# Substitutions in a minibinder against a MerR family regulator

The target was a MerR family transcriptional regulator from Actinomycetes.

Target sequence: MRTGEVAALAGVNVQTLRYYERRGLIAEPVRGPGGHRDYPGDTVSLLGLIKTAQGLGFTLDEVAGLLGAARRGRPGDRLRERVVAKLAEVDRRLAELAAVRETLARLVDAECDSLTDCTRPDCPLSAAP

Starting minibinder sequence: SKLSKKQKRRLLRKLERIVDRRVKKFFKANPKIAKNKGQEKDLRMMAFVLAEDIADGKISRKKSKKVVSEQFGRQPAMKAAALNIVDAMFAA

Folding the sequences together gives this model.
């Protein structure tokens, strides 16, 4: 498949496709007659996987690790390890957001009208360590 | 436009030097972002791909800004750096 066809089917800019190629996420394609890049038929599916992984919060280096694990890795150990590490990172961020939500909920309940005028002993801003 | 292959190669090397200098300057000024080594690589490589198309006359300033805005849309500091690099390349 030609560069423009792949980019259109995957919903990416041609620059993004060449960027992924340069980053090693997509193998450098062979050149067809006339010197054109000729991408394998599974390239669109691979781009979809890369986009999905980025949407989950993986960096492109992490995506490269995931793809390497899928191609070369022993069954389950490297891929699972990286997904477990990402899950732990996501859980930490969820806990941080939950703490922020709790502080905001207490501010709503405390009926303070000013950040500087709240004198309640249970004020979330003054009680925080 | 109708630059020779030699002229395009010379322009590309000039643009790549601009990219390298600005990427280094940005990450030196932003050590918290520099903690993730992959982000410097991401910024550098995206800018190099654009430099190739700019040197070949294949992409406008407006389209280049759209590409980096979409790629770095969730990373405001990286997006701002990429937009600055695009402007510097078109000013050269």
């Amino acid at each position: 498949m030609r560069t423009g066809e792949v980019a259109a089917l995957a919903g990416v800019n041609v620059q993004t496709l060449r960027y992924y190629e340069r980053r090693g996420l997509i193998a450098e394609p062979v050149r067809g007659p006339g010197g054109h890049r000729d991408y394998p038929g599974d390239t669109v599916s691979l781009l979809g996987l890369i986009k999905t992984a980025q949407g989950l919060g993986f960096t492109l280096d992490e995506v490269a690790g995931l793809l390497g694990a899928a191609r070369r890795g022993r069954p389950g150990d490297r891929l699972r390890e990286r997904v477990v590490a990402k899950l732990a990172e996501v859980d930490r961020r969820l806990a941080e957001l939950a703490a922020v939500r709790e502080t905001l909920a207490r501010l709503v309940d405390a009926e303070c009208d000013s950040l500087t005028d709240c004198t309640r002993p249970d004020c979330p801003l003054s009680a925080a360590p | 436009s109708k630059l020779s292959k030699k002229q395009k190669r010379r322009l590309l090397r000039k643009l790549e030097r601009i990219v390298d200098r600005r990427v280094k300057k940005f990450f030196k000024a932003n050590p918290k972002i520099a903690k993730n080594k992959g982000q410097e690589k991401d910024l550098r490589m995206m800018a190099f791909v654009l430099a190739e198309d700019i040197a070949d006359g294949k992409i406008s300033r407006k389209k280049s800004k759209k590409v980096v805005s979409e790629q770095f849309g969730r990373q405001p500091a990286m997006k701002a750096a990429a937009l600055n690099i695009v402007d510097a390349m078109f000013a050269a």

None of these binders was made or assayed; all structures and binding effects were computed.

## Asp53Glu

Asp53Glu, in binder helix 3, was predicted to weaken binding relative to the starting design, which remained the baseline (the best design so far). Asp53 had formed a hydrogen bond with target Gln15 and a salt bridge with target Arg18. The variant could not be placed reliably, but since glutamate retains the charge, its extra length may have been the difficulty.

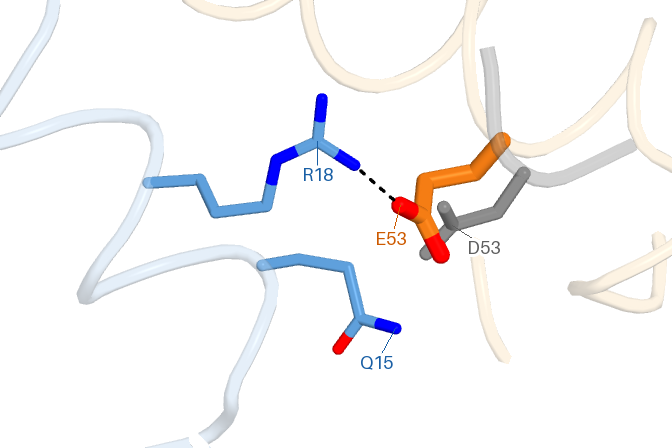
Asp53Glu, with the old side chain in gray, the new one in orange, and target Gln15 and Arg18 in blue. These views use one predicted model apiece and draw its polar contacts as dashes; a bond that most other predictions lack is treated as absent in the text.

## Phe48Tyr and Asp53Pro

Predicted affinity decreased when Phe48Tyr and Asp53Pro were combined in helix 3, and neither was kept. Phe48 had only grazed target Arg22, whereas Asp53 had engaged target Gln15 and Arg18. Proline lacks a carboxylate and tends to distort helices, making it a plausible cause, although the pose was uncertain and the two effects were not separated.

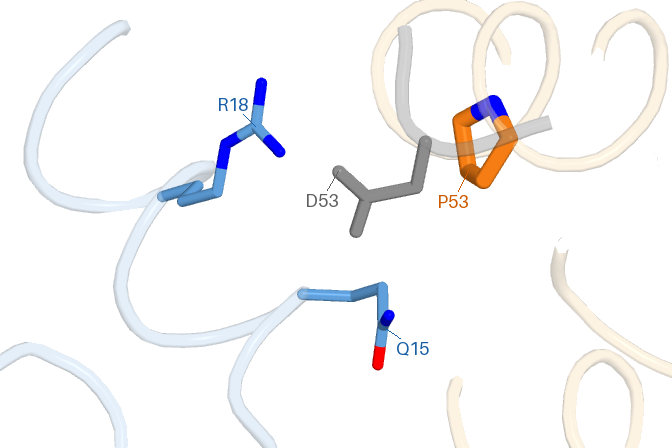
Asp53Pro beside target Gln15 and Arg18.

## Ile59Thr and Glu70Thr

The variant carrying Ile59Thr and Glu70Thr was predicted to bind far more weakly and was discarded. Ile59, in a binder loop, had rested against target Gln15, and Glu70, in helix 4, had hydrogen-bonded to target Asn13. Threonine may have been too small for either role, but no dependable model of the complex emerged, and neither substitution was tested alone.

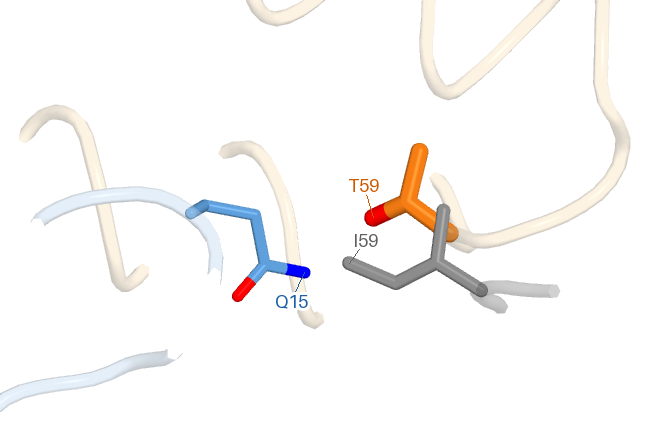
Ile59Thr next to target Gln15.

## Phe48Leu

Phe48Leu, in helix 3, left predicted affinity essentially unchanged, so the baseline stood. Leucine, like phenylalanine, made only marginal contact with target Arg22, suggesting that the aromatic ring contributed little.

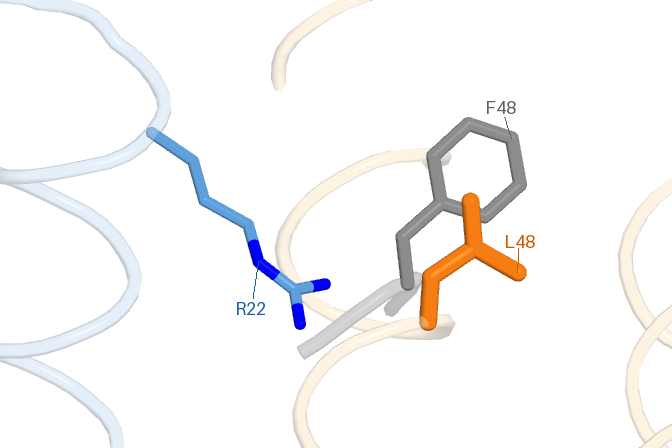
Phe48Leu with target Arg22.

## Arg74Asn

The loop substitution Arg74Asn was computed to be neutral and was not retained. Arginine had brushed target Gln54 and Gly55, while the shorter asparagine brushed only Gln54. Neither length nor positive charge appeared important at this edge of the interface.

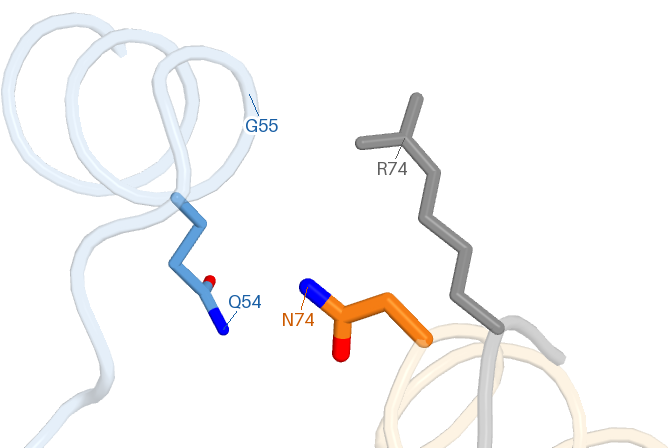
Arg74Asn near target Gln54 and Gly55.

## Lys41Arg

With Lys41Arg in helix 3, predicted affinity stayed about the same, and lysine was kept. Lys41 had leaned on target Arg23 despite their shared positive charge. Arginine lost that packing and remained near the like charge, but formed a salt bridge with target Asp61; binder Met46 also gained contact with target Gln15. These gains and losses may have offset one another.

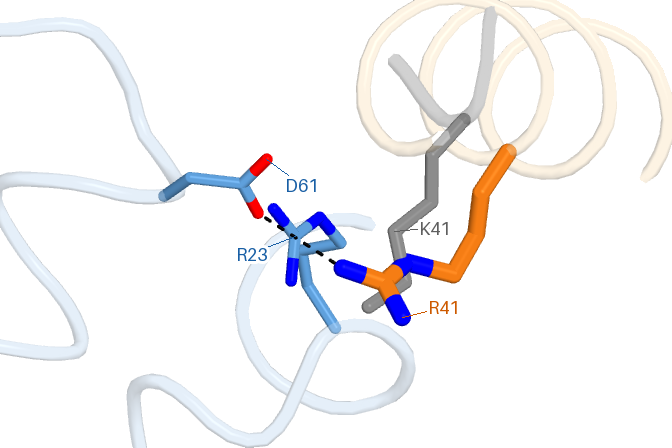
Lys41Arg with target Arg23 and Asp61.

## Ser60Thr

Ser60Thr had no appreciable effect on predicted binding and was set aside. Neither residue at this binder loop position made a persistent contact with the target, so the added methyl group presumably had nothing there to engage.

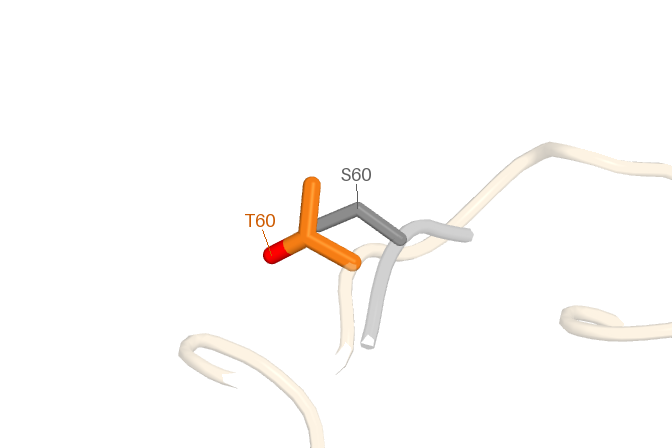
Ser60Thr, with no target residue close enough to be drawn.

## Phe48Trp

The Phe48Trp variant was predicted to bind about as tightly as the baseline, which it did not replace. Even the large indole ring only skimmed target Arg22. Together with the leucine result, this suggested that this helix 3 position tolerated hydrophobic side chains of quite different sizes.

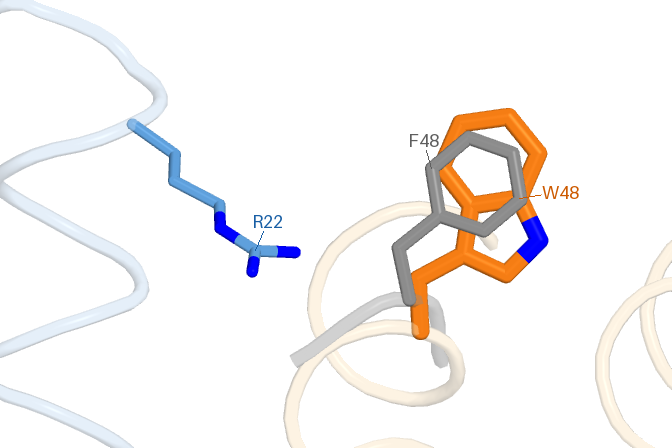
Phe48Trp alongside target Arg22.

## Asn30His and Lys41Arg

Pairing Asn30His with Lys41Arg produced no clear change in predicted affinity, and neither was adopted. Binder loop position 30 lacked lasting target contacts before and after. Arg41 again traded packing against target Arg23 for a salt bridge with target Asp61, while staying close to the positive charge of Arg23.

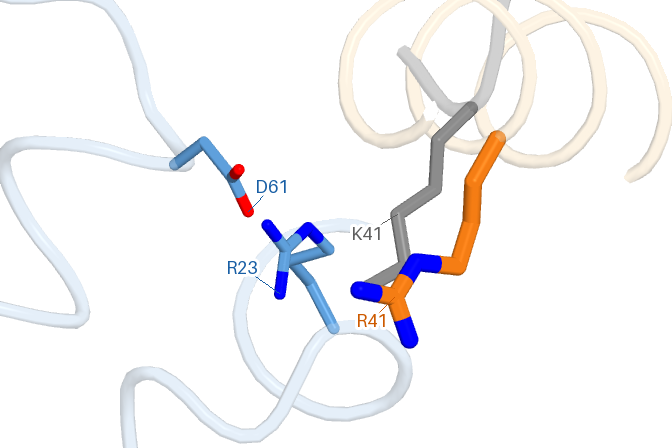
Lys41Arg in the paired variant, with target Arg23 and Asp61.

## Gln71Glu

Gln71Glu, in helix 4, was predicted to strengthen binding greatly, and this variant became the baseline. Glutamine had simply lain against target Tyr19. Glutamate preserved that contact, packed against target Tyr20, hydrogen-bonded to target Tyr20 and Gln54, and formed a salt bridge with target Lys51.

The two side chains are almost equal in size, so the gain probably came from the carboxylate, which can pair with a lysine while accepting hydrogen bonds from neighboring donors. This apparently outweighed the loss of a hydrogen bond between binder Asp42 and target Tyr19.

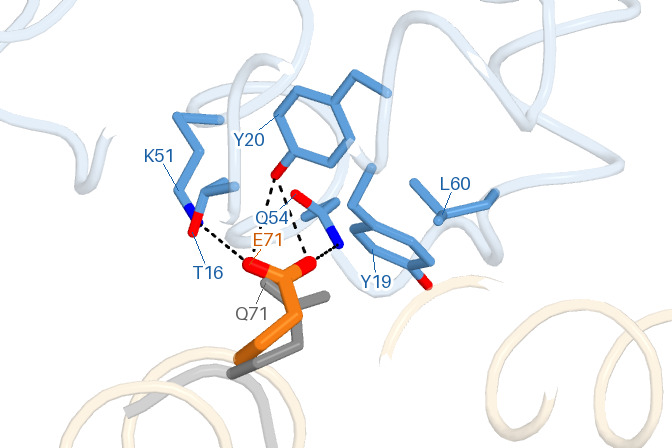
Gln71Glu among target Thr16, Tyr19, Tyr20, Lys51, Gln54 and Leu60.

## Lys41Ala

Against the new baseline, Lys41Ala was computed to be unfavorable and was rejected. Alanine still touched target Arg23 and removed the close approach of two positive charges, so the contacts did not explain the result. Given that arginine had been tolerated earlier, a long or basic side chain may have been useful at this point in helix 3.

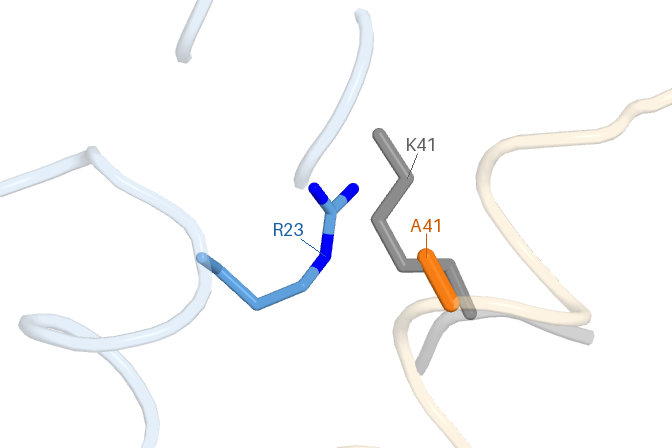
Lys41Ala beside target Arg23.

## Glu71Thr

Predicted affinity was far lower with Glu71Thr, so glutamate stayed in helix 4. Threonine maintained contact with target Tyr19 but lost the interactions with target Tyr20, Lys51 and Gln54. Threonine is short and neutral, and the longer glutamine had also fared poorly, implying that this site favored a negative charge with enough reach to meet Lys51.

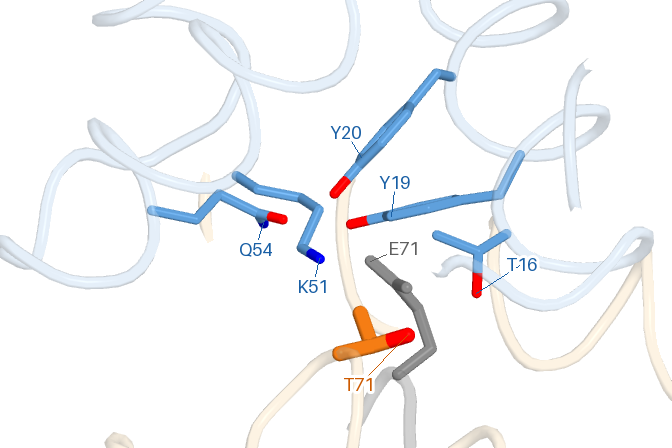
Glu71Thr with target Thr16, Tyr19, Tyr20, Lys51 and Gln54.

## Ser1Gly and Ser60Thr

Ser1Gly and Ser60Thr together were computed to be neutral and were not carried forward. Neither the binder's N-terminal residue nor loop position 60 engaged the target consistently in either design, in keeping with the result for Ser60Thr alone.

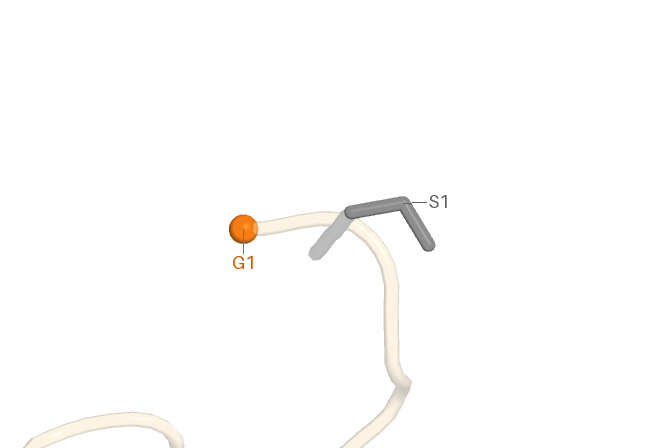
Ser1Gly, with the old binder laid onto the new pose and no target residue near enough to draw.

## Asp53Gln

Asp53Gln was predicted to weaken binding severely, and aspartate was retained. The variant's placement was too uncertain to assign contacts, but a neutral amide cannot reproduce the salt bridge with target Arg18. Alongside glutamate and proline, this result suggested that both the charge and the short length of aspartate suited the site at target Gln15 and Arg18.

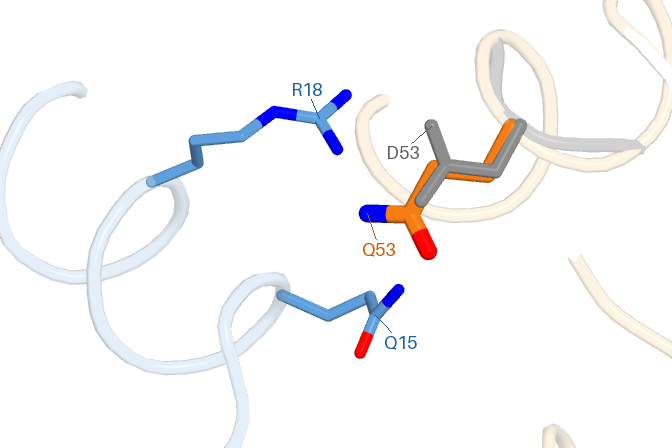
Asp53Gln, with the variant laid onto the earlier design's pose beside target Gln15 and Arg18.

## Gln39Phe and Met45Gln

Predicted affinity increased with Gln39Phe and Met45Gln, both in helix 3, and the pair entered the baseline. Gln39 had lacked a stable target partner, whereas phenylalanine settled against target Thr59. Gln45 preserved methionine's packing against target Tyr19, Arg22 and Arg23 and added a hydrogen bond to Arg22. The charge of binder Lys41 also no longer lay close to that of target Arg23. The added nonpolar contact, the amide's ability to accept a hydrogen bond from arginine, or reduced repulsion could each have helped, but neither substitution was isolated.

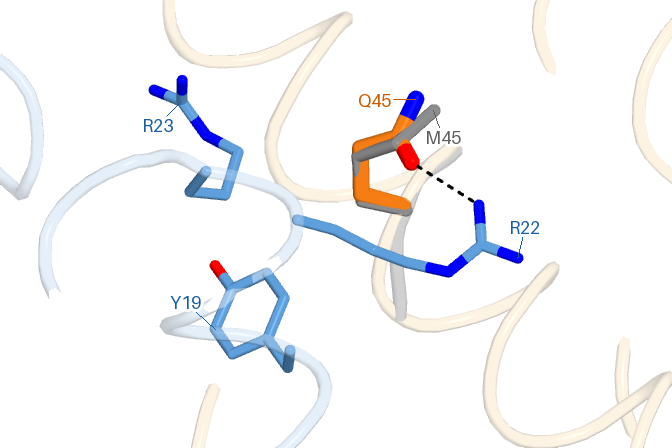
Met45Gln with target Tyr19, Arg22 and Arg23.

## Val67Ala and Arg74Asn

The combination of Val67Ala and Arg74Asn was predicted to bind more weakly and was dropped. Val67, in helix 4, had touched target Asn13 and Gln15, but alanine reached only Asn13. Loop position 74 contacted target Gly55 with either side chain.

Elsewhere, binder Gln45 and Lys63 lost their respective hydrogen bonds to target Arg22 and Asn13, and binder Val49 lost its packing against target Arg18. Binder Lys41 again approached the charge of target Arg23 and touched target Asp61, while binder Asn36 gained a hydrogen bond to target Glu62. Since Arg74Asn alone had been neutral, albeit in an earlier baseline, the loss of valine's bulk was the likelier cause.

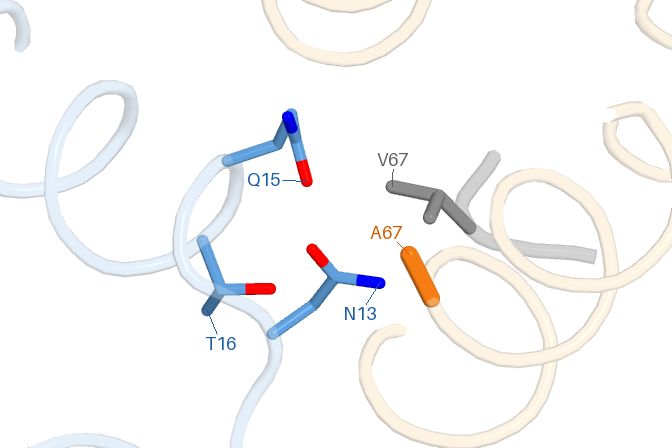
Val67Ala near target Asn13, Gln15 and Thr16.

## The design with Gln39Phe, Met45Gln and Gln71Glu

The best design overall carried Gln39Phe, Met45Gln and Gln71Glu, and its predicted affinity was far higher than that of the starting design.

Final sequence: SKLSKKQKRRLLRKLERIVDRRVKKFFKANPKIAKNKGFEKDLRQMAFVLAEDIADGKISRKKSKKVVSEEFGRQPAMKAAALNIVDAMFAA

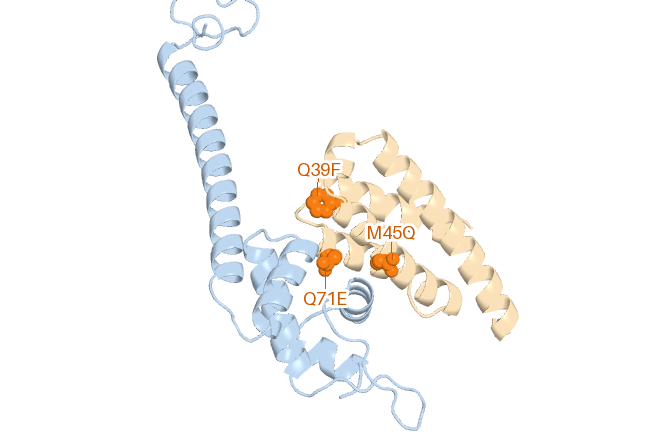
The final complex, with the target in pale blue, the binder in pale orange and the side chains that differ from the start as orange spheres.

## What the predictions favored

The predictions favored acidic side chains on binder helices 3 and 4 facing the target's basic residues. The evidence was clearest for Glu71, which met target Lys51, Gln54, Tyr19 and Tyr20, and for Asp53, which met target Gln15 and Arg18. Binder Asp42 paired with target Arg23, and binder Glu52 with target Arg18 and Arg22, although neither was varied.

Nonpolar binder residues Met46, Val49, Leu50, Ile59 and Val67 covered the surface around target Gln15 and Tyr19, while binder Lys63 and Glu70 hydrogen-bonded to target Asn13. An aromatic ring at binder position 39 and an amide at 45 were favored as a pair. Binder positions 1, 30, 48, 60 and 74 appeared tolerant of the substitutions seen in the neutral variants.

The predictions argued against replacing Asp53, even with glutamate, neutralizing Glu71, or trimming Lys41 to alanine. Less directly, through paired substitutions, they also disfavored smaller side chains at binder positions 59, 67 and 70.